A nanobody against a bacterial phytanoyl-CoA dioxygenase, mutant by mutant

The surface that this nanobody covered on its target, a bacterial phytanoyl-CoA dioxygenase, consisted mostly of loops, with a few strand residues among them. It offered exposed backbone, small polar groups, and aromatic and aliphatic side chains. All structures and binding effects described here were computed, and none was measured.

Target sequence: MDTDCIAHEETFLKLFESKKLFSFFEMYFNERALTFDHKWLRAIFPGGYIGLHFDNVYMGRGSGQVHTVWNPIGDINTELGTLVVNVGSHQKRKNQLIESYGMIDVDRDNMEGWYSHDPREYTEKYGGQWQTSNINADDIIIITMFTMHCSTLNVTDGNRYSRDIRFQPASDSVDERWYGKDRFGHPAFCFGFRRLRSHQ

Starting nanobody: EVQLVESGGGLVQPGGSLRLSCTTSTSISPFYYVGWYRQAPGKQRELVASIIIFDIIYYADSMKGRFTISRDNARNTVFLEMNNLTTEDTAVYYCNAREPIGPYKTEPYWGQGTQVTVSS

Computed backbone of the complex, before any changes:
């Protein structure tokens, strides 16, 4: 009852939060939603950053309607390594990006998956506006598979942590690297206890 | 070898203004981060203002509206314009830049600092 009750209550709260996200995406998709079995925990250590990319290069073997729910763990400001996203690119130029960089599959092609180590090159070619903010611990950010994004640099002595949860329409095909029952016979489901790989 | 040289410090009266400059000895490849820090006697170094990727600018709360950071990439120079100075702004001001040393990591470079003294 004691320790198991505490862990059970944490598990119940996480399940409740998932119900809110499922309800949102089922309204948004106008159908049932599916979430990936794989969960991502990301860290940016002092002096670190995450380079410019969109997520299709990592999970593009299924639905093109995958959405990432980005959750900060703690308050995240521009000095700690907050999220930066590109919005408003002209569709014709965006299609050119999708037909070039977007054809990468990092596991098939044995590649890093970043567009460039110099993100200013992106703006010169594809335009758009870069948006960022200080993000409170109880905020979330939702991006699509083709949203170009990166982080600011962590110039503090502390670590930046965040979590990614992915949703798609249940009727769409799924990228089986991140969902499914064939990975060594799925372990018994237990909230939050799968080993997570850092993005990249 | 990258070197950063600060200049423009000096003695000013309260309410006065100064413009600090930071020039690199060579062009540093990434303009991912340039920042101004300061350190008053007996205190820890604190961030004043920074320009990060995509020319996104940050100011510490106490500097908002008084300080302006900018840069001139053609001259490899970053500026800090400081207005309405008070004695609490007395410190050594340091320029900081970072370069990538790998896919997820940068290395910091610091200048020697320039003294700003605000005194009546």
């Amino acid at each position: 009852m004691d320790t198991d009750c505490i862990a059970h209550e944490e598990t119940f709260l996480k399940l409740f939060e998932s119900k809110k996200l499922f309800s949102f995406f089922e309204m948004y998709f106008n159908e049932r939603a599916l979430t990936f079995d794989h969960k991502w925990l990301r860290a940016i250590f002092p002096g670190g950053y995450i380079g410019l990319h969109f997520d299709n290069v990592y999970m593009g073997r299924g639905s093109g309607q995958v959405h990432t729910v980005w959750n900060p763990i703690g308050d995240i400001n521009t000095e700690l390594g907050t999220l930066v996203v590109n919005v408003g690119s002209h569709q014709k130029r965006k299609n050119q990006l999708i037909e070039s960089y977007g054809m990468i599959d990092v596991d098939r092609d044995n590649m890093e998956g970043w567009y460039s180590h110099d993100p200013r090159e992106y703006t010169e070619k594809y335009g758009g506006q870069w948006q960022t903010s200080n993000i409170n611990a109880d905020d979330i950010i939702i991006i699509t598979m083709f949203t170009m994004h990166c982080s600011t640099l962590n110039v503090t002595d502390g670590n930046r942590y965040s979590r990614d949860i992915r949703f798609q329409p249940a009727s769409d095909s799924v990228d089986e690297r991140w969902y499914g029952k064939d990975r060594f016979g799925h372990p018994a489901f237990c909230f939050g206890f799968r080993r997570l790989r850092s993005h990249q | 070898e990258v070197q950063l040289v600060e200049s423009g410090g000096g003695l000013v009266q309260p309410g006065g203004s100064l413009r600090l400059s930071c020039t690199t000895s060579t062009s540093i490849s990434p303009f991912y981060y340039v920042g101004w820090y300061r350190q008053a006697p007996g205190k820890q170094r604190e961030l004043v203002a920074s320009i990060i990727i995509f020319d996104i600018i940050y100011y510490a709360d106490s500097m908002k509206g008084r300080f302006t950071i900018s840069r001139d990439n053609a001259r490899n120079t970053v500026f800090l314009e400081m207005n309405n100075l008070t004695t609490e702004d007395t410190a050594v001001y340091y320029c900081n830049a970072r370069e990538p040393i790998g896919p997820y990591k940068t290395e910091p470079y610091w200048g020697q600092g320039t003294q700003v003294t605000v005194s009546s």

Residues are numbered sequentially along each chain, not by an antibody scheme. In the starting model, all three binding loops of the nanobody met the target. In CDR1, Y32 hydrogen-bonded to the backbone of target H117, and Y33 lay against target L153 and V155. In CDR2, F54 nestled among target V84, P119, W130 and C150, while I52, I56 and Y58 touched target T152, T132 and E79, respectively. In CDR3, R98 rested on target L153, and Y104 and T106 bonded to the backbone of the target loop running from G47 to Y49.

Each mutant was made from the running best, initially this starting design, and was compared with it. All mutations were in the binder.

1. F54->L + T106->N reduced predicted target engagement relative to the running best. In CDR2, F54 had set its ring against the hydrophobic group of target V84, P119, W130 and C150. In CDR3, T106 had hydrogen-bonded to the backbone of target G47 and leaned on target Y49 and L153. The mutant could not be placed reliably, so its new contacts were unknown. Leucine offers less surface than phenylalanine, and asparagine is longer and more polar than threonine, so either might have fitted less well. Neither was kept.

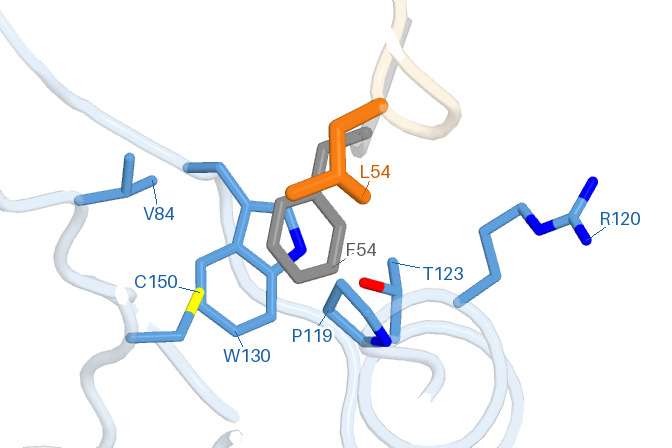
Close-up of F54->L with target V84, P119, W130 and C150, showing the old side chain in gray, the new one in orange and target residues in blue. Only one of the repeated predictions is pictured each time, with dashes for its possible hydrogen bonds; only those that persist from model to model count as bonds in the text.

2. For Y33->V + Y104->S, predicted affinity was severely compromised. Y33 in CDR1 had covered target L153 and V155, while Y104 in CDR3 had lain against target W114 and paired its backbone with that of target Y49. No dependable binding geometry emerged with the smaller residues. Serine can in principle make the same backbone bond, so lost aromatic surface seemed the likelier cause, although the two mutations could not be weighed separately.

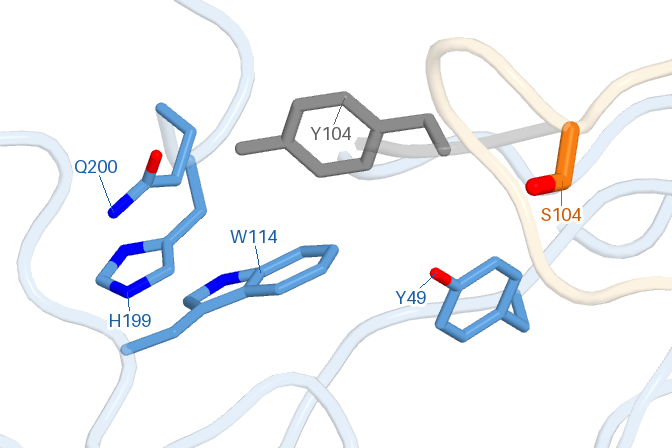
Y104->S, laid onto the earlier design's pose, with target Y49 and W114.

3. In this model, P30->D appeared to leave the binder worse at binding the target. Neither proline nor aspartate made a lasting target contact from this CDR1 position, and neighboring S29 even gained a backbone hydrogen bond to target R120. The contacts therefore did not explain the result. Proline restricts backbone motion, so one possibility was that it had helped to hold the loop in shape. P30 stayed.

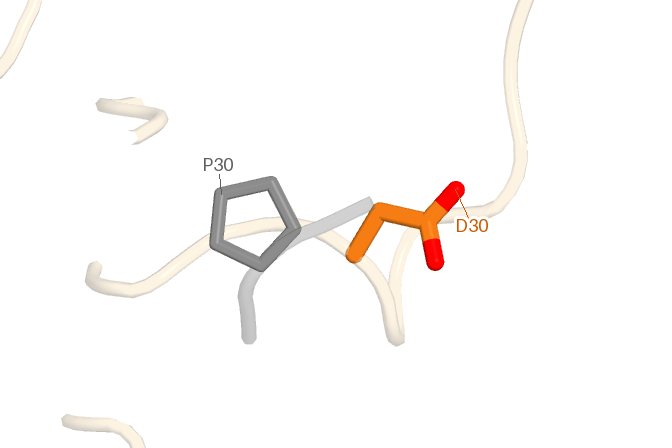
P30->D, with no target residue near enough to be drawn.

4. The computed effect of Y32->I + T106->Y on target engagement was a large reduction. Y32 in CDR1 had hydrogen-bonded to the backbone of target H117, which the side chain of isoleucine cannot do. T106 had sat close against target G47, Y49 and L153, where a tyrosine ring might have been too bulky. The model gave no trustworthy arrangement for this pair, so both explanations remained inferences, and the starting design was retained.

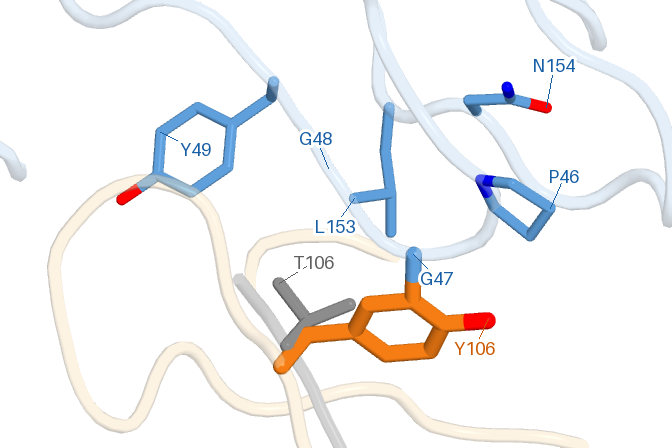
T106->Y beside target G47, G48, Y49 and L153.

5. Predicted affinity for R98->L was badly compromised. Arginine at this CDR3 position had rested on target L153, and with leucine the nanobody no longer had a well-defined place on the target. Matching one leucine with another might look favorable, but hydrophobicity alone was apparently not enough. The shorter, branched side chain may have lacked the reach or the flat end of arginine. The mutation was dropped.

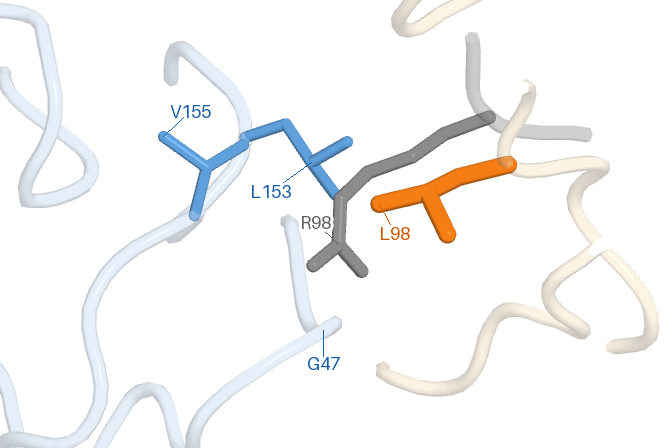
R98->L with target G47, L153 and V155.

6. As modelled, P103->Q + T106->E left the binder far worse at binding the target. P103 in CDR3 had only grazed target E112, W114 and H117, whereas T106 had bonded directly to target G47. The mutant's position was too uncertain for contacts to be read. Glutamate would have brought a long, charged side chain next to target backbone and the nonpolar target L153, and losing proline might have loosened CDR3. Either could have contributed, and neither was carried forward.

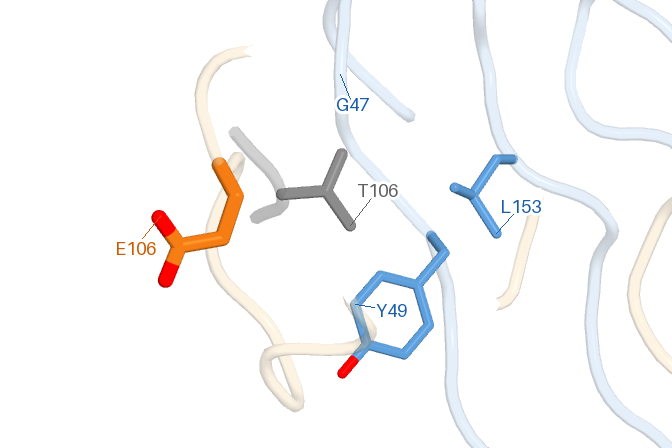
T106->E, superimposed on the earlier design's pose, with target G47, Y49 and L153.

7. T106->S improved predicted target engagement relative to the running best. Serine preserved the hydrogen bonding to the backbone of target G47, through both its main chain and its hydroxyl. Without the methyl group of threonine it no longer leaned on target Y49 and L153, but binder G102 gained a backbone hydrogen bond to target Y49. The smaller residue plausibly let CDR3 settle more comfortably along the target loop while keeping the useful polar group. This mutant became the running best.

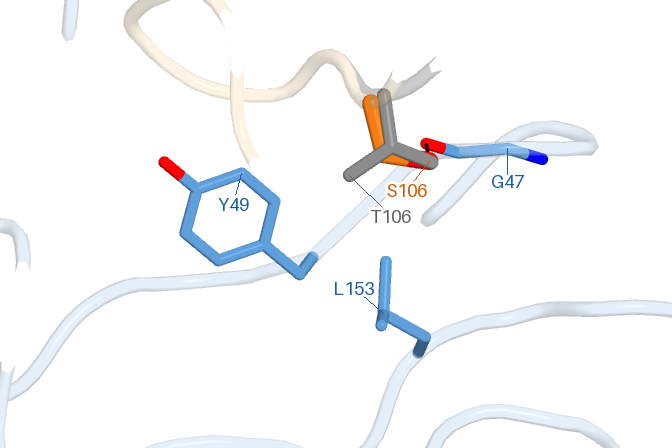
T106->S with target G47, Y49 and L153.

8. For I56->P + S106->N, computed affinity was severely compromised. I56 in CDR2 had touched target T132, and S106 had held the backbone of target G47. No reliable complex was obtained after the change. Proline removes a backbone hydrogen-bond donor and might have distorted CDR2, while asparagine put a larger amide in place of the serine hydroxyl. This mutant alone could not apportion the loss, and it was discarded.

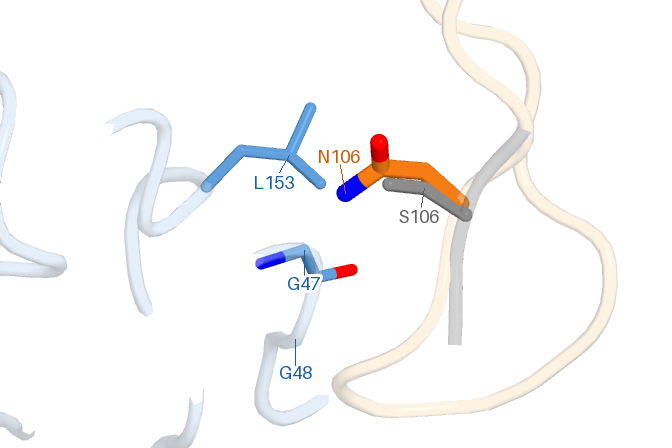
S106->N, laid onto the earlier design's pose, with target G47, G48 and L153.

9. In this model, S106->N on its own appeared to make the binder worse at binding the target. Asparagine still hydrogen-bonded to the backbone of target G47 and pressed against target G47 and L153, but the bond between the two main chains disappeared. A new hydrogen bond from binder S50 to target E79 did not make up for the change. The larger side chain may have held the backbones apart. The loss was milder than in mutant 8, suggesting that I56->P had done harm of its own there. S106 was retained.

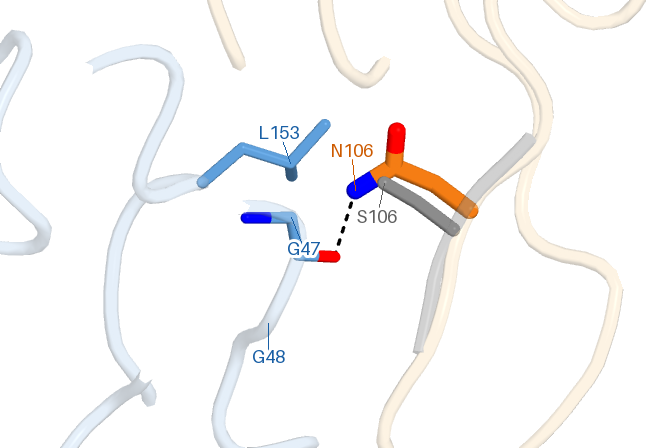
S106->N with target G47, G48 and L153.

10. Y33->I + R98->I greatly reduced predicted target engagement. Y33 had lain over target L153 and V155, and in the running best R98 also touched target V155. With both replaced, the model could not settle on a binding arrangement. As in mutants 2 and 5, shorter aliphatic residues seemed poorly suited to this patch despite its nonpolar character, though the share of each mutation was unknown. The running best did not change.

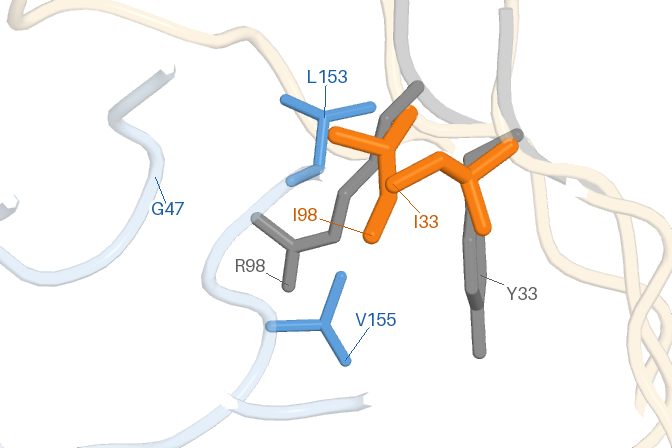
Y33->I + R98->I, overlaid on the earlier design's pose, with target G47, L153 and V155.

11. Predicted affinity for R98->Y was improved. Where arginine had touched only target V155, tyrosine spread across target G47, L153 and V155. The backbone bond between binder Y104 and target Y49, seen in the starting design, also returned, although binder Y32 lost touch with target L153 and binder P100 with target Y49. Set beside the leucine and isoleucine mutants, this suggested that the site preferred a long side chain with a flat face. Arginine and tyrosine both fit that description, and tyrosine brings no charge to a nonpolar surface. Y98 joined S106 in the running best.

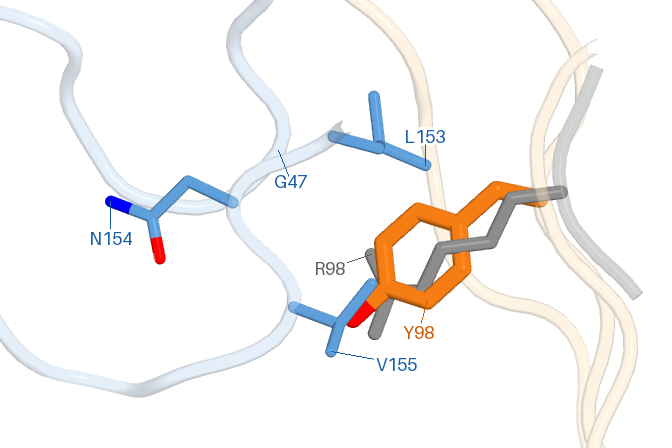
R98->Y with target G47, L153, N154 and V155.

12. As modelled, F31->E + Y104->L left the binder much worse at binding the target. F31 in CDR1 had rested on target P119, and Y104 had met target W114 while bonding to the backbone of target Y49. The mutant had no dependable placement. Aromatic rings sit well against both proline and tryptophan, and a carboxylate and a branched aliphatic group might have been poor substitutes. Since Y104 had again changed together with another residue, its own contribution was not isolated. Both rings were kept.

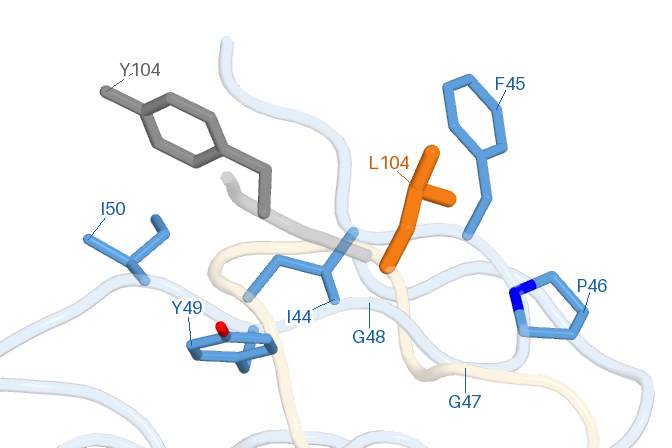
Y104->L, laid onto the earlier design's pose, with the target stretch from I44 to I50.

13. The computed effect of I56->F + Y58->N on target engagement was an improvement. In CDR2, isoleucine had reached only target T132, whereas phenylalanine extended over target W130, Q131 and T132. Y58, which by now lay against target T78, gave way to an asparagine that hydrogen-bonded to that residue. Binder Y32 also regained target L153, and binder I53 came against target T152. Broader coverage of the strand and a polar partner for threonine were both plausible benefits, but neither mutation was tested alone. Both entered the running best.

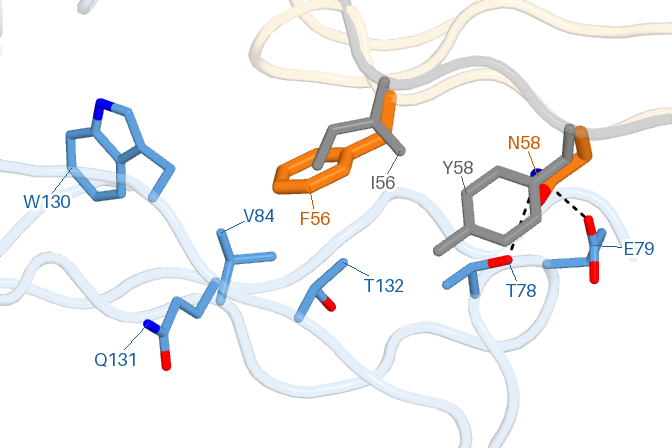
I56->F + Y58->N with target T78, E79, W130, Q131 and T132.

14. For K105->M, predicted affinity was compromised. Lysine in CDR3 had only brushed target G47 and Y49, while methionine settled against target Y49 and L153. CDR1 contacts shifted as well. Binder Y32 gained a hydrogen bond to the backbone of target S151 and a contact with target T152, and binder Y33 met target L153. However, Y32 lost its bond to target H117, and binder F31 left target P119 and R120. The local gain seemed to have come at the cost of more valuable contacts elsewhere, and K105 stayed.

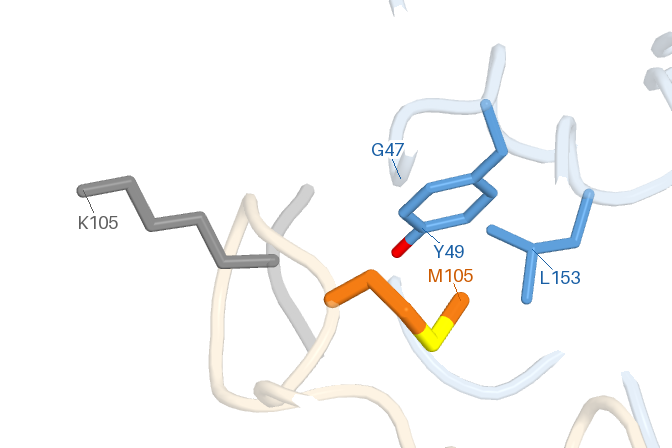
K105->M, with the old binder laid onto the new pose, beside target G47, Y49 and L153.

15. In this model, I53->Y appeared to leave the binder far worse at binding the target. Isoleucine in CDR2 had touched target T152, but tyrosine lay against target P119 instead. Binder F31 lost its own contact with that proline, binder Y32 parted from target Y49, and binder F54 from target V84. The larger ring probably competed for space that its neighbors were already using. I53 was retained.

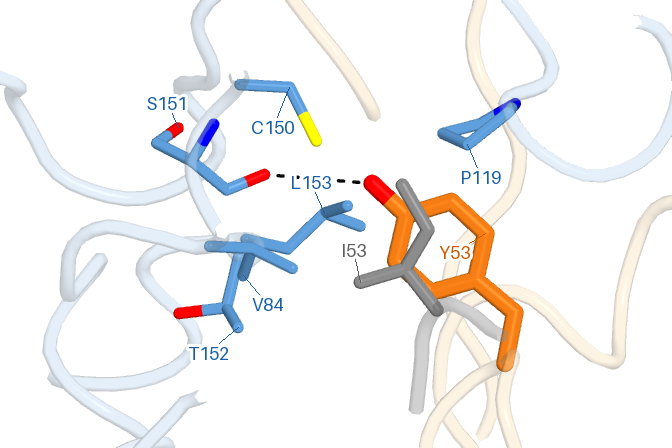
I53->Y with target V84, P119, C150 and T152.

16. With Y104->F, predicted target engagement was comparable to the running best. Phenylalanine at this CDR3 position kept both the backbone bond to target Y49 and the contact with target W114. The tyrosine hydroxyl thus seemed dispensable. The result was consistent with a role for the ring, although the serine and leucine mutants had each carried a second mutation. With no clear gain, the running best kept Y104.

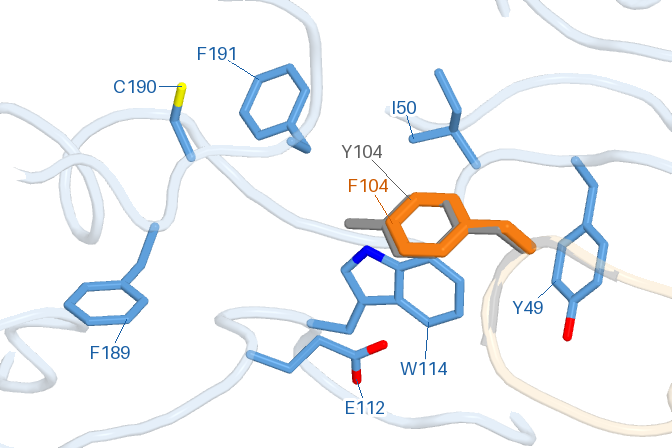
Y104->F with target Y49, I50, E112 and W114.

The best design overall was mutant 13, which carried I56->F + Y58->N + R98->Y + T106->S relative to the start. Its predicted binding was far better than that of the starting nanobody, and its interface was modelled with confidence.

Final nanobody: EVQLVESGGGLVQPGGSLRLSCTTSTSISPFYYVGWYRQAPGKQRELVASIIIFDFINYADSMKGRFTISRDNARNTVFLEMNNLTTEDTAVYYCNAYEPIGPYKSEPYWGQGTQVTVSS

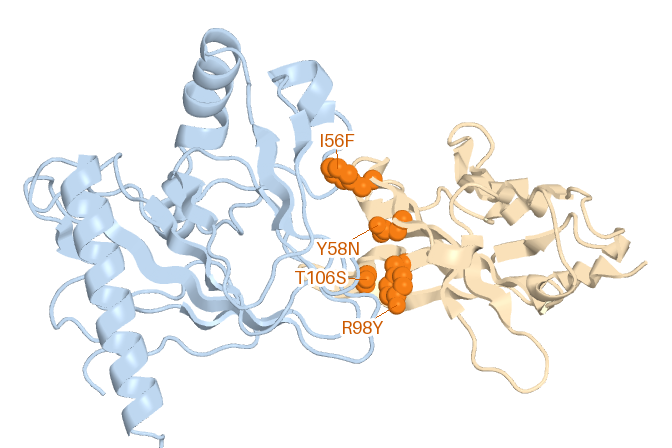
The whole final complex, with the target in pale blue, the binder in pale orange and the side chains that differ from the start as orange spheres.

For this target, the predictions favored aromatic faces over the nonpolar patches, together with close backbone pairing along the target loop from G47 to Y49. In the binder's CDR3, that meant tyrosine at 98 across target G47, L153 and V155, tyrosine or phenylalanine at 104 against target W114, and a small hydroxyl-bearing residue at 106, preferably serine, beside target G47. In CDR2, the favored design had a compact I53 on target T152, F54 on target V84 and W130, and the jointly tested pair of F56 along target W130 to T132 and N58 bonded to target T78. In CDR1, it kept F31 on target P119 and R120, Y32 bonded to target H117, and Y33 on target V155.

The predictions disfavored leucine at binder position 98, asparagine at 106, tyrosine at 53, methionine at 105 and aspartate in place of P30. Less directly, the paired mutants argued against proline at 56, bulky or charged residues at 106, and removing the rings at 31, 32, 33, 54 and 104. Added contact was not favored when it displaced the binder's CDR1 from target P119 and its neighbors.